# Side-chain choices in a nanobody against SKIP4

This site on SKIP4, an F-box/kelch-repeat protein from Arabidopsis thaliana, poses a mixed chemical problem. A binder has to cover aromatic and aliphatic side chains while finding partners for the charges and backbone groups among them. All structures and binding effects described here come from computational prediction, with no laboratory measurement.

Target sequence: MACIVEDPQRAGQSNETQIALISGVPDDISKSCLARVPREYHMAMKCVSRRWRDFVCSDEMCDYRNEFNLAESWIYALCRDISGGVFLHMLNPFSSRRSWKRINDYPYIPMREGMGFAVLGKRLFVLGGCGWLEDATDEIYCYDAAMNTWFDVVPPLSTKRCYFACETLDGKIIAIGGLGLNPNAKRTWDIYDPLTRTCKSCSDVNIVPEMEDSFVMDGRIYIRGGVGGSSTAVYSASSGIWERMDDDMASGWRGPAVVVAGDLYVLDQTFGAKLTMWCKDTRMWIHIGKLSQLVMKQPCRLVSIGNSIFVIGKDCSTVVIDVENVRKNKMNGVMVCSSIPKTWDDDIDVISCKSVAI

Starting nanobody: QVQLQESGGGLVQPGGSLRLSCAASGFTFSNIEMSWVRQAPGEGREWVSAISGSGGSTFYADSVKGRFTIARDNVKNTLYLLMDSLKSDDTAVYYCARSTYQWSYIYMFDIWGQGTQVTVSS

This is the structural model for those sequences.
């Protein structure tokens, strides 16, 4: 893969010499220093020089930070406003003042529903969807979280889809099933690899055609679908085979799910908002605690960072639950919670949330 | 002022040919990769072709490979797209664009032309 990062402003300057990243310091040492700067300062670093901007935005810096375990996860929420406009909000959970910030550099995203939302490296993908009375689309929008801008041209899916399961697994985005006027989406899935520009479409009669929710755990995509979430299926990436979900696991999956350190947590919303955890050893759901309905309005989305679960509801109102001690408690547990204020924008619906580590 | 201006679009019958031109001004045209991008009505943007700054390497989308030829004249600061064997599916507005970043087949462009309409109808 060629990564072309060139500053057009330097073209045509006949006397411009190559400018060191840091005067008097070899570039390899300078890069090591810059890559260690906390992510909250990366926007300011882009303003120092053209070379600093190019390095901060580069795959090289991102790869260095990942290799040396310096990557920091921020949360991105795919949102819709009352006009139907689709945009992103972003949260730095490590800031002393934790607040959601709107990202809206791409005014051409049409009013759509049933879109997929996935992360691959430092990049966020918004896939497919449909407008009211319109067919599903195969269009993909891609946001680069290091550059803080949208790409202009992104290869589409091979199959037009809306209301489908969409997850990242093994460096690829997998789009499964869906609804709409196009019958080809129902029992198919696409494996989308932007690095090779391959998008392979597969089919299997055992795929649940209506997708409601999904999560990734242990190299598998777990899917809940059907009317009222009555059907479940499991896709194993290593074998390419569809498997049956554990019946006891499926019975407790009655709300949004998230995986923390290999353990499945669900916000069960059938009789209030109860956080539960699937215990693999006993094959039972363990009650962790309750969330007040006065604090969180449904629907909610879950995302995890470290041992923290972020419960994100309407207007990006957020509750943070620390589950570090859950395995040691005998589980009439008190949850440790904090909150993050809603965004200043009113009437924002949160479609999906993902984290991006840079 | 940096500017790209396309010309050469028009109405043509299936199987016909067109040559698009893009005049570049306000920057050093040589050594900068240039692309053609098209957008059909109601569709997203589709990358069509790219050419290296020297002209030594050319790249094509599968949908146009073998039918379209990208070229450049660095003396005249002009980018070309020679389109042969045109199909109705080639109907679109064609833009020339200056590439600033590419991740695989995913592109960012900082400068776009106004576009020129190509219509292939029978």

Numbering runs sequentially along each chain and follows no antibody scheme. In the starting binder, the CDR3 residues Tyr101, Trp103, Ile106 and Met108 gather around target Phe151, and framework Arg45 forms a salt bridge with target Asp152. Each candidate is built on, and compared with, the best design so far, called the template.

## 1. Positions 31 and 59

Serine in place of Asn31, with alanine in place of Phe59, probably impairs binding severely. Neither original residue, in CDR1 and CDR2 respectively, touches the target steadily, yet the candidate has no reliable pose. The contacts do not explain the loss, and neither mutation can be blamed alone.

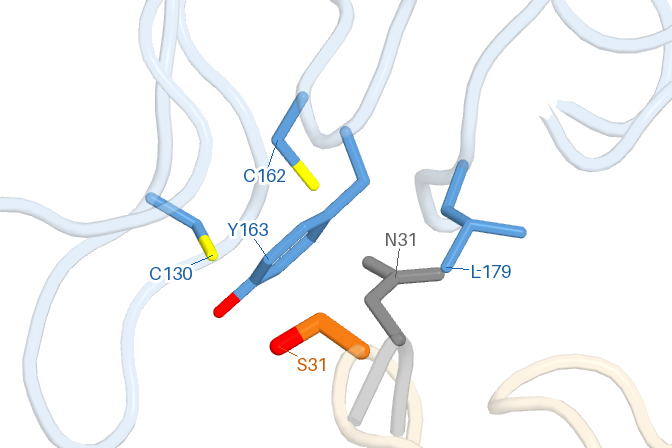
Serine (orange) in place of Asn31 (gray), with the old binder overlaid on the new pose and target Cys130, Cys162, Tyr163 and Leu179 in blue. In every panel, a dashed line is a polar contact in that particular model; the text counts only contacts that most of the models share.

## 2. Position 106

Relative to the template, valine in place of Ile106 makes the nanobody a far poorer predicted binder. Isoleucine rests against target Phe125, Phe151 and Val154, whereas the valine candidate cannot be placed with confidence. Valine is similarly branched but one carbon smaller, which suggests that reach into this hydrophobic patch matters.

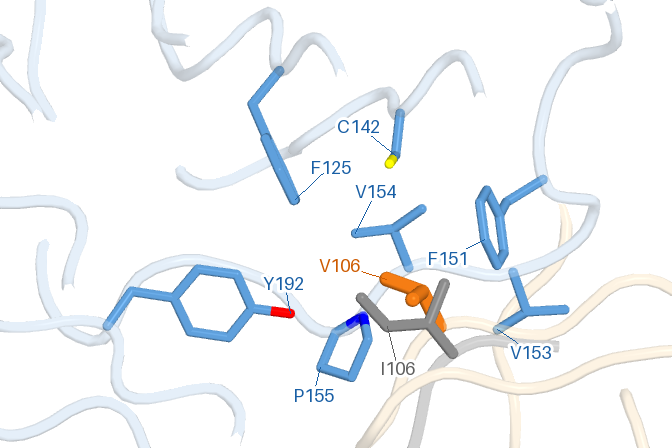
Valine in place of Ile106, with target residues including Phe125, Phe151 and Val154.

## 3. Positions 33 and 105

The change to histidine in place of Glu33 and tryptophan in place of Tyr105 seems to hurt predicted binding badly. In the template, Glu33 of CDR1 has no consistent partner, while Tyr105 of CDR3 lies against target Thr196 and Arg197. No dependable pose emerges for the candidate. The larger indole may fit poorly, but replacing the acidic residue could equally be responsible.

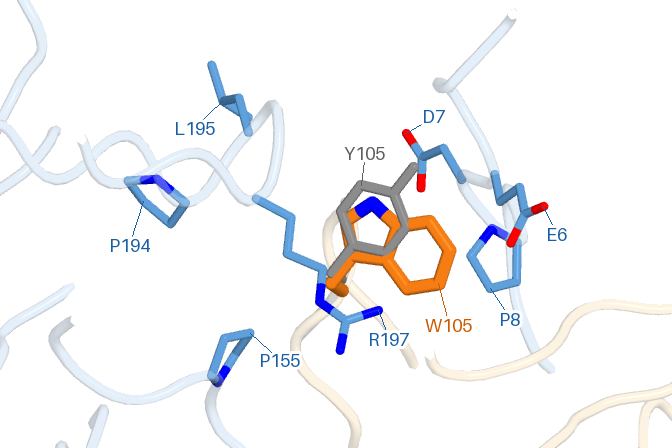
Tryptophan in place of Tyr105, with target residues including Pro155, Pro194, Leu195 and Arg197.

## 4. Positions 32 and 59

Substituting histidine in place of Ile32 and tyrosine in place of Phe59 enhances predicted affinity. Both positions previously lacked steady contacts. His32 in CDR1 now touches target Met1 and hydrogen-bonds to its backbone, and Tyr59 in CDR2 leans on target Arg10. Binder Tyr107 also gains packing against target Val153.

Polar rings plausibly suit this exposed end of the target, although the credit cannot be divided between them. Both mutations enter the template.

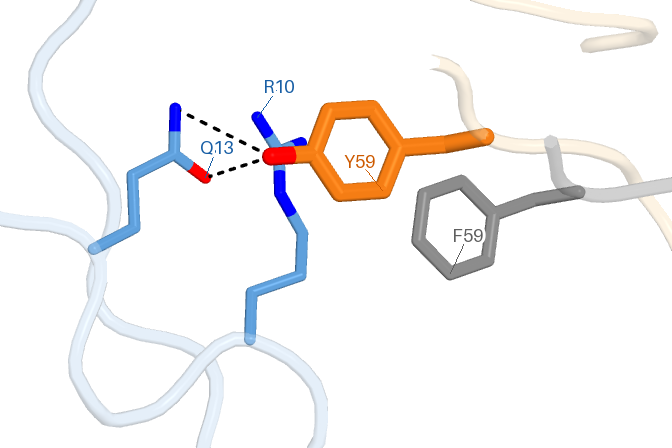
Tyrosine in place of Phe59, with target Arg10 and Gln13.

## 5. Positions 32 and 107

The predicted effect of arginine in place of His32 and methionine in place of Tyr107 is strongly detrimental. In the template, His32 engages target Met1, while Tyr107 in CDR3 pairs its backbone with target Asp152 and Val153 and packs against the latter. The candidate lacks a trustworthy pose, and either the new charge or the loss of a ring could be at fault.

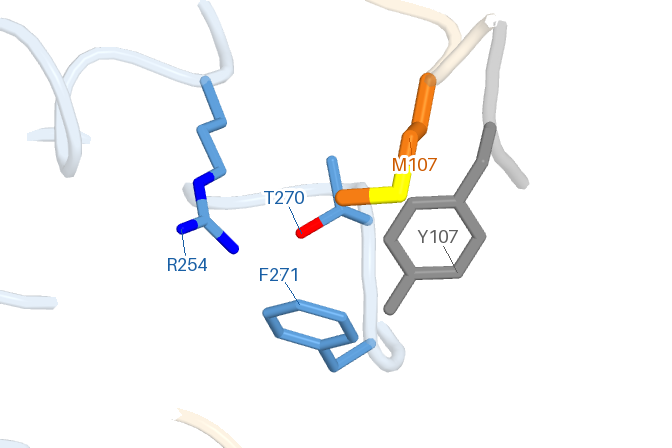
Methionine in place of Tyr107, with the old binder overlaid on the new pose and target Arg254, Thr270 and Phe271.

## 6. Position 107

With isoleucine in place of Tyr107, predicted binding falls sharply. Isoleucine generally favors an extended backbone and might be expected to preserve the pairing with target Asp152 and Val153, but no convincing pose remains. Hydrophobicity and strand preference appear insufficient here.

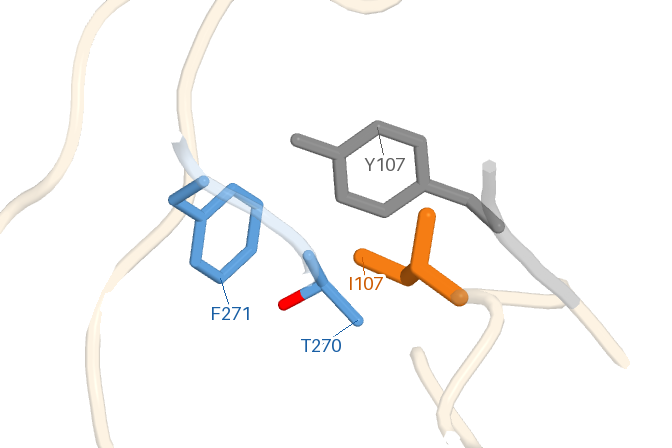
Isoleucine in place of Tyr107, with the old binder overlaid on the new pose and target Thr270 and Phe271.

## 7. Position 107

Lysine in place of Tyr107 probably impairs binding greatly. A flexible, charged chain replaces the ring at a position that touches target Val153, and the binder's placement becomes uncertain. Lysine may be a poor substitute for a broad, flat packing surface.

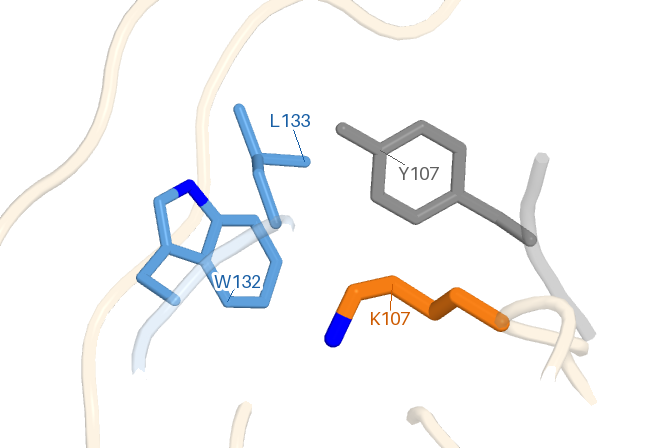
Lysine in place of Tyr107, with the old binder overlaid on the new pose and target Trp132 and Leu133.

## 8. Position 107

Compared with the template, histidine in place of Tyr107 gives a much poorer predicted binder. Histidine keeps an aromatic ring, though a smaller and more polar one, and again no pose is reliable. Taken together, the replacements suggest that tyrosine's size and shape support the loop, even though its hydrogen bonds to the target use only its backbone.

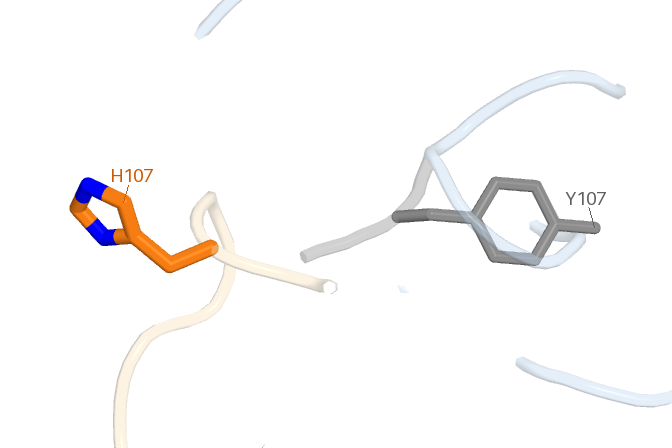
Histidine in place of Tyr107, with the old binder overlaid on the new pose and no target residue near enough to draw.

## 9. Positions 102 and 104

The change to lysine in place of Gln102 and glycine in place of Ser104 seems to help predicted binding greatly. Both lie in CDR3. Gln102 pairs its backbone with target Ile4 and Glu6, touches Val5 and Arg10, and hydrogen-bonds to that arginine. Lys102 instead pairs with the backbone of target Cys3 and rests on Cys3 and Val5. Ser104 hydrogen-bonds to the backbone of target Pro194 and Leu195, whereas Gly104 pairs with that of Met1.

The pose shifts, bringing binder Glu33, Ser99 and Thr100 into contact with target Val5. Binder Glu33 and Tyr59 release target Arg10, and Tyr107 loses its packing on target Val153. Glycine's flexibility may let the loop meet the target's N-terminal segment more comfortably, but neither mutation is tested alone. Both are carried forward.

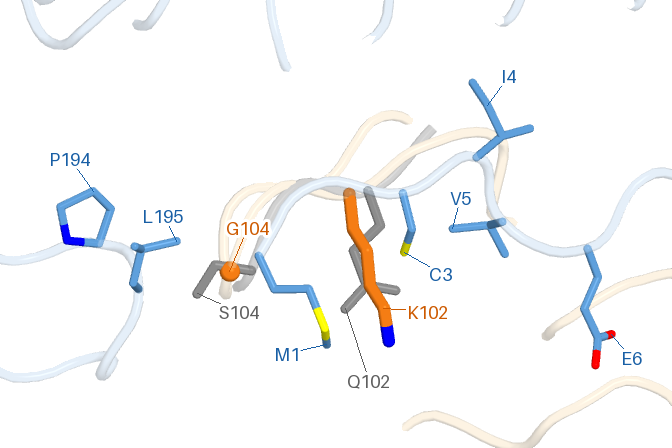
Lysine in place of Gln102 and glycine in place of Ser104, with target residues including Met1, Cys3, Val5, Pro194 and Leu195.

## 10. Position 106

Substituting glutamine in place of Ile106 is roughly neutral for predicted affinity. Glutamine keeps contact with target Phe151, Val154 and Pro194, loses Phe125, and adds Pro155 and a hydrogen bond to the Pro194 backbone. That bond may offset the cost of putting an amide in a hydrophobic patch. The template keeps isoleucine.

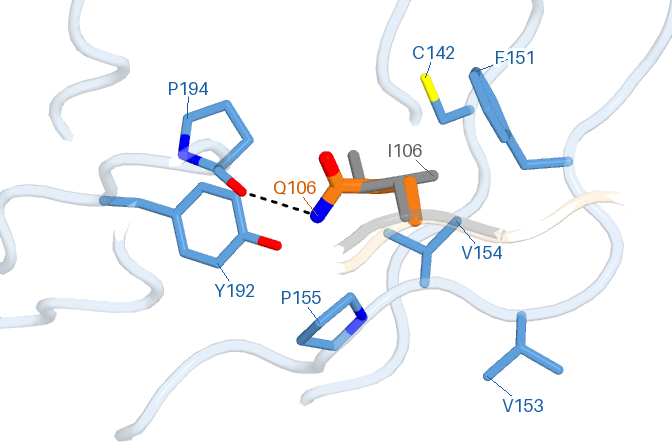
Glutamine in place of Ile106, with target residues including Phe151, Val154, Pro155 and Pro194.

## 11. Position 100

The effect of phenylalanine in place of Thr100 on modelled binding is detrimental. This CDR3 position trades backbone pairing with target Val5 for packing against Met147. Binder Glu33 and Ser99 also leave Val5, while Asn31 and His32 gain backbone bonds along target Gln9 to Ala11. The bulky ring may disturb the N-terminal segment at a cost that the new contacts do not repay.

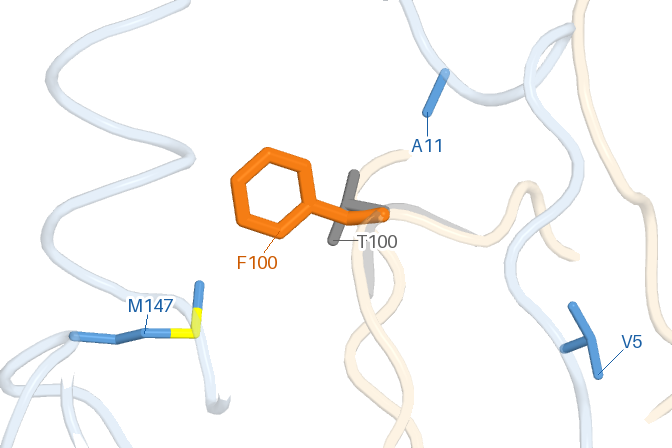
Phenylalanine in place of Thr100, with target Val5, Ala11 and Met147.

## 12. Position 105

With aspartate in place of Tyr105, computed binding falls steeply. Aspartate keeps the backbone bond to target Pro194, touches Pro155 and forms a salt bridge with Arg197, but gives up Leu195 and Thr196. The pose shifts, and binder Glu33, Ser99 and Thr100 lose target Val5. A charge pair apparently cannot replace the surface that tyrosine covers.

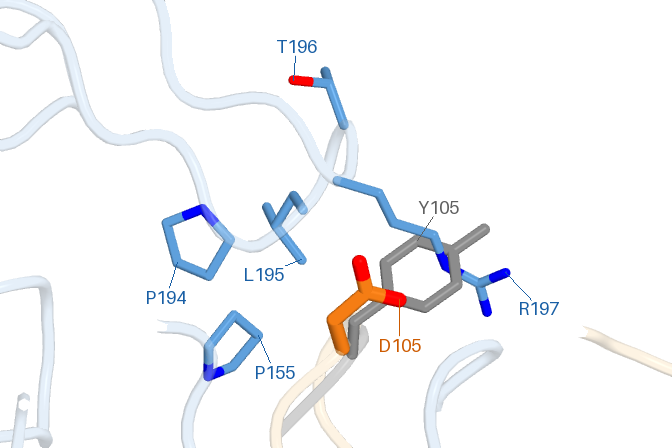
Aspartate in place of Tyr105, with target Pro155, Pro194, Leu195, Thr196 and Arg197.

## 13. Position 106

Methionine in place of Ile106 probably improves modelled binding slightly. It retains target Phe125, Phe151, Val154 and Pro194 and also reaches Cys142. Binder Trp103 gains contact with target Phe151, while Gly104 loses its bond to target Met1 and Phe109 leaves target Val153. A longer, flexible, nonpolar chain may fill the patch a little better. Methionine joins the template.

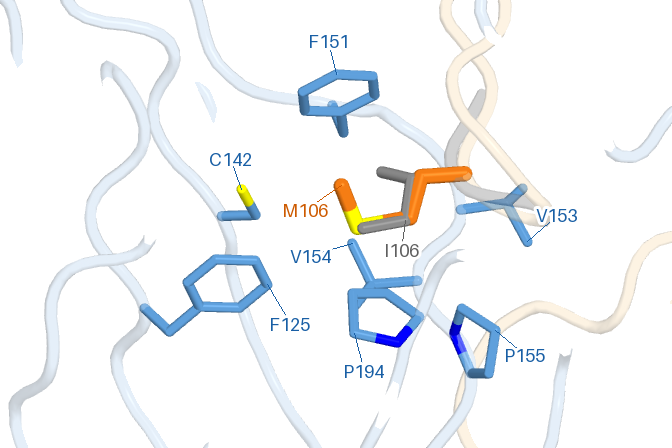
Methionine in place of Ile106, with target residues including Phe125, Cys142, Phe151 and Val154.

## 14. Positions 101 and 102

Relative to the template, leucine in place of Tyr101 and histidine in place of Lys102 make a far poorer predicted binder. Leucine still touches target Met147 and Phe151, but exchanges Arg10 for Gly12 and loses tyrosine's hydrogen bond to Arg123. Position 102 moves from target Val5 to Pro8, Gln9 and Ala11 as the pose shifts. The missing hydroxyl is a plausible cause, though its effect cannot be separated from histidine's.

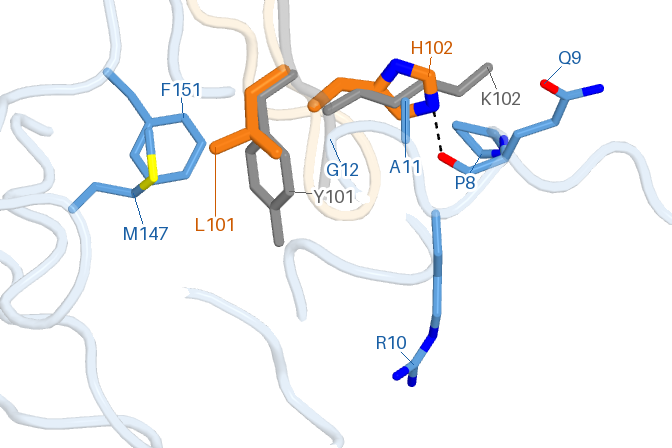
Leucine in place of Tyr101 and histidine in place of Lys102, with target Pro8 through Gly12, Met147 and Phe151.

## What SKIP4 asks of a binder

Candidate 13 is the best design overall, with predicted binding far better than the start. It carries His32, Tyr59, Lys102, Gly104 and Met106.

Final sequence: QVQLQESGGGLVQPGGSLRLSCAASGFTFSNHEMSWVRQAPGEGREWVSAISGSGGSTYYADSVKGRFTIARDNVKNTLYLLMDSLKSDDTAVYYCARSTYKWGYMYMFDIWGQGTQVTVSS

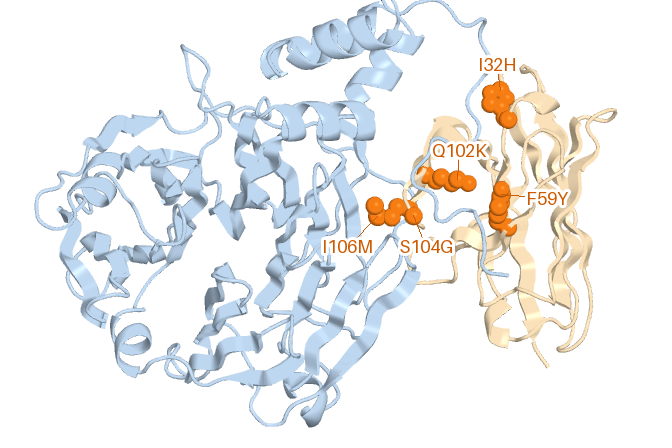
The final complex, with the target pale blue, the binder pale orange and side chains that differ from the start as orange spheres.

The predictions favor an interface carried by CDR3. Binder Tyr101, Trp103, Met106 and Met108 surround target Phe151 with large aromatic or nonpolar side chains, while Tyr105 covers target Leu195 to Arg197. Polar contacts complete the site: binder Tyr101 bonds to target Arg123, the Tyr107 backbone pairs with target Asp152 and Val153, and framework Arg45 and Asp62 form salt bridges with target Asp152 and Arg197, respectively.

They favor tyrosine at binder positions 105 and 107 and, less certainly, at 101. Position 106 appears to need reach more than strict hydrophobicity, with methionine slightly ahead of isoleucine and glutamine. His32 with Tyr59, and Lys102 with Gly104, are supported only as pairs, and their contacts with the target's N-terminal segment vary between models. The predictions argue against shortening residue 106, putting a bulky ring at 100, trading the ring at 105 for a salt bridge, or assuming that a residue bonded through its backbone can take any side chain.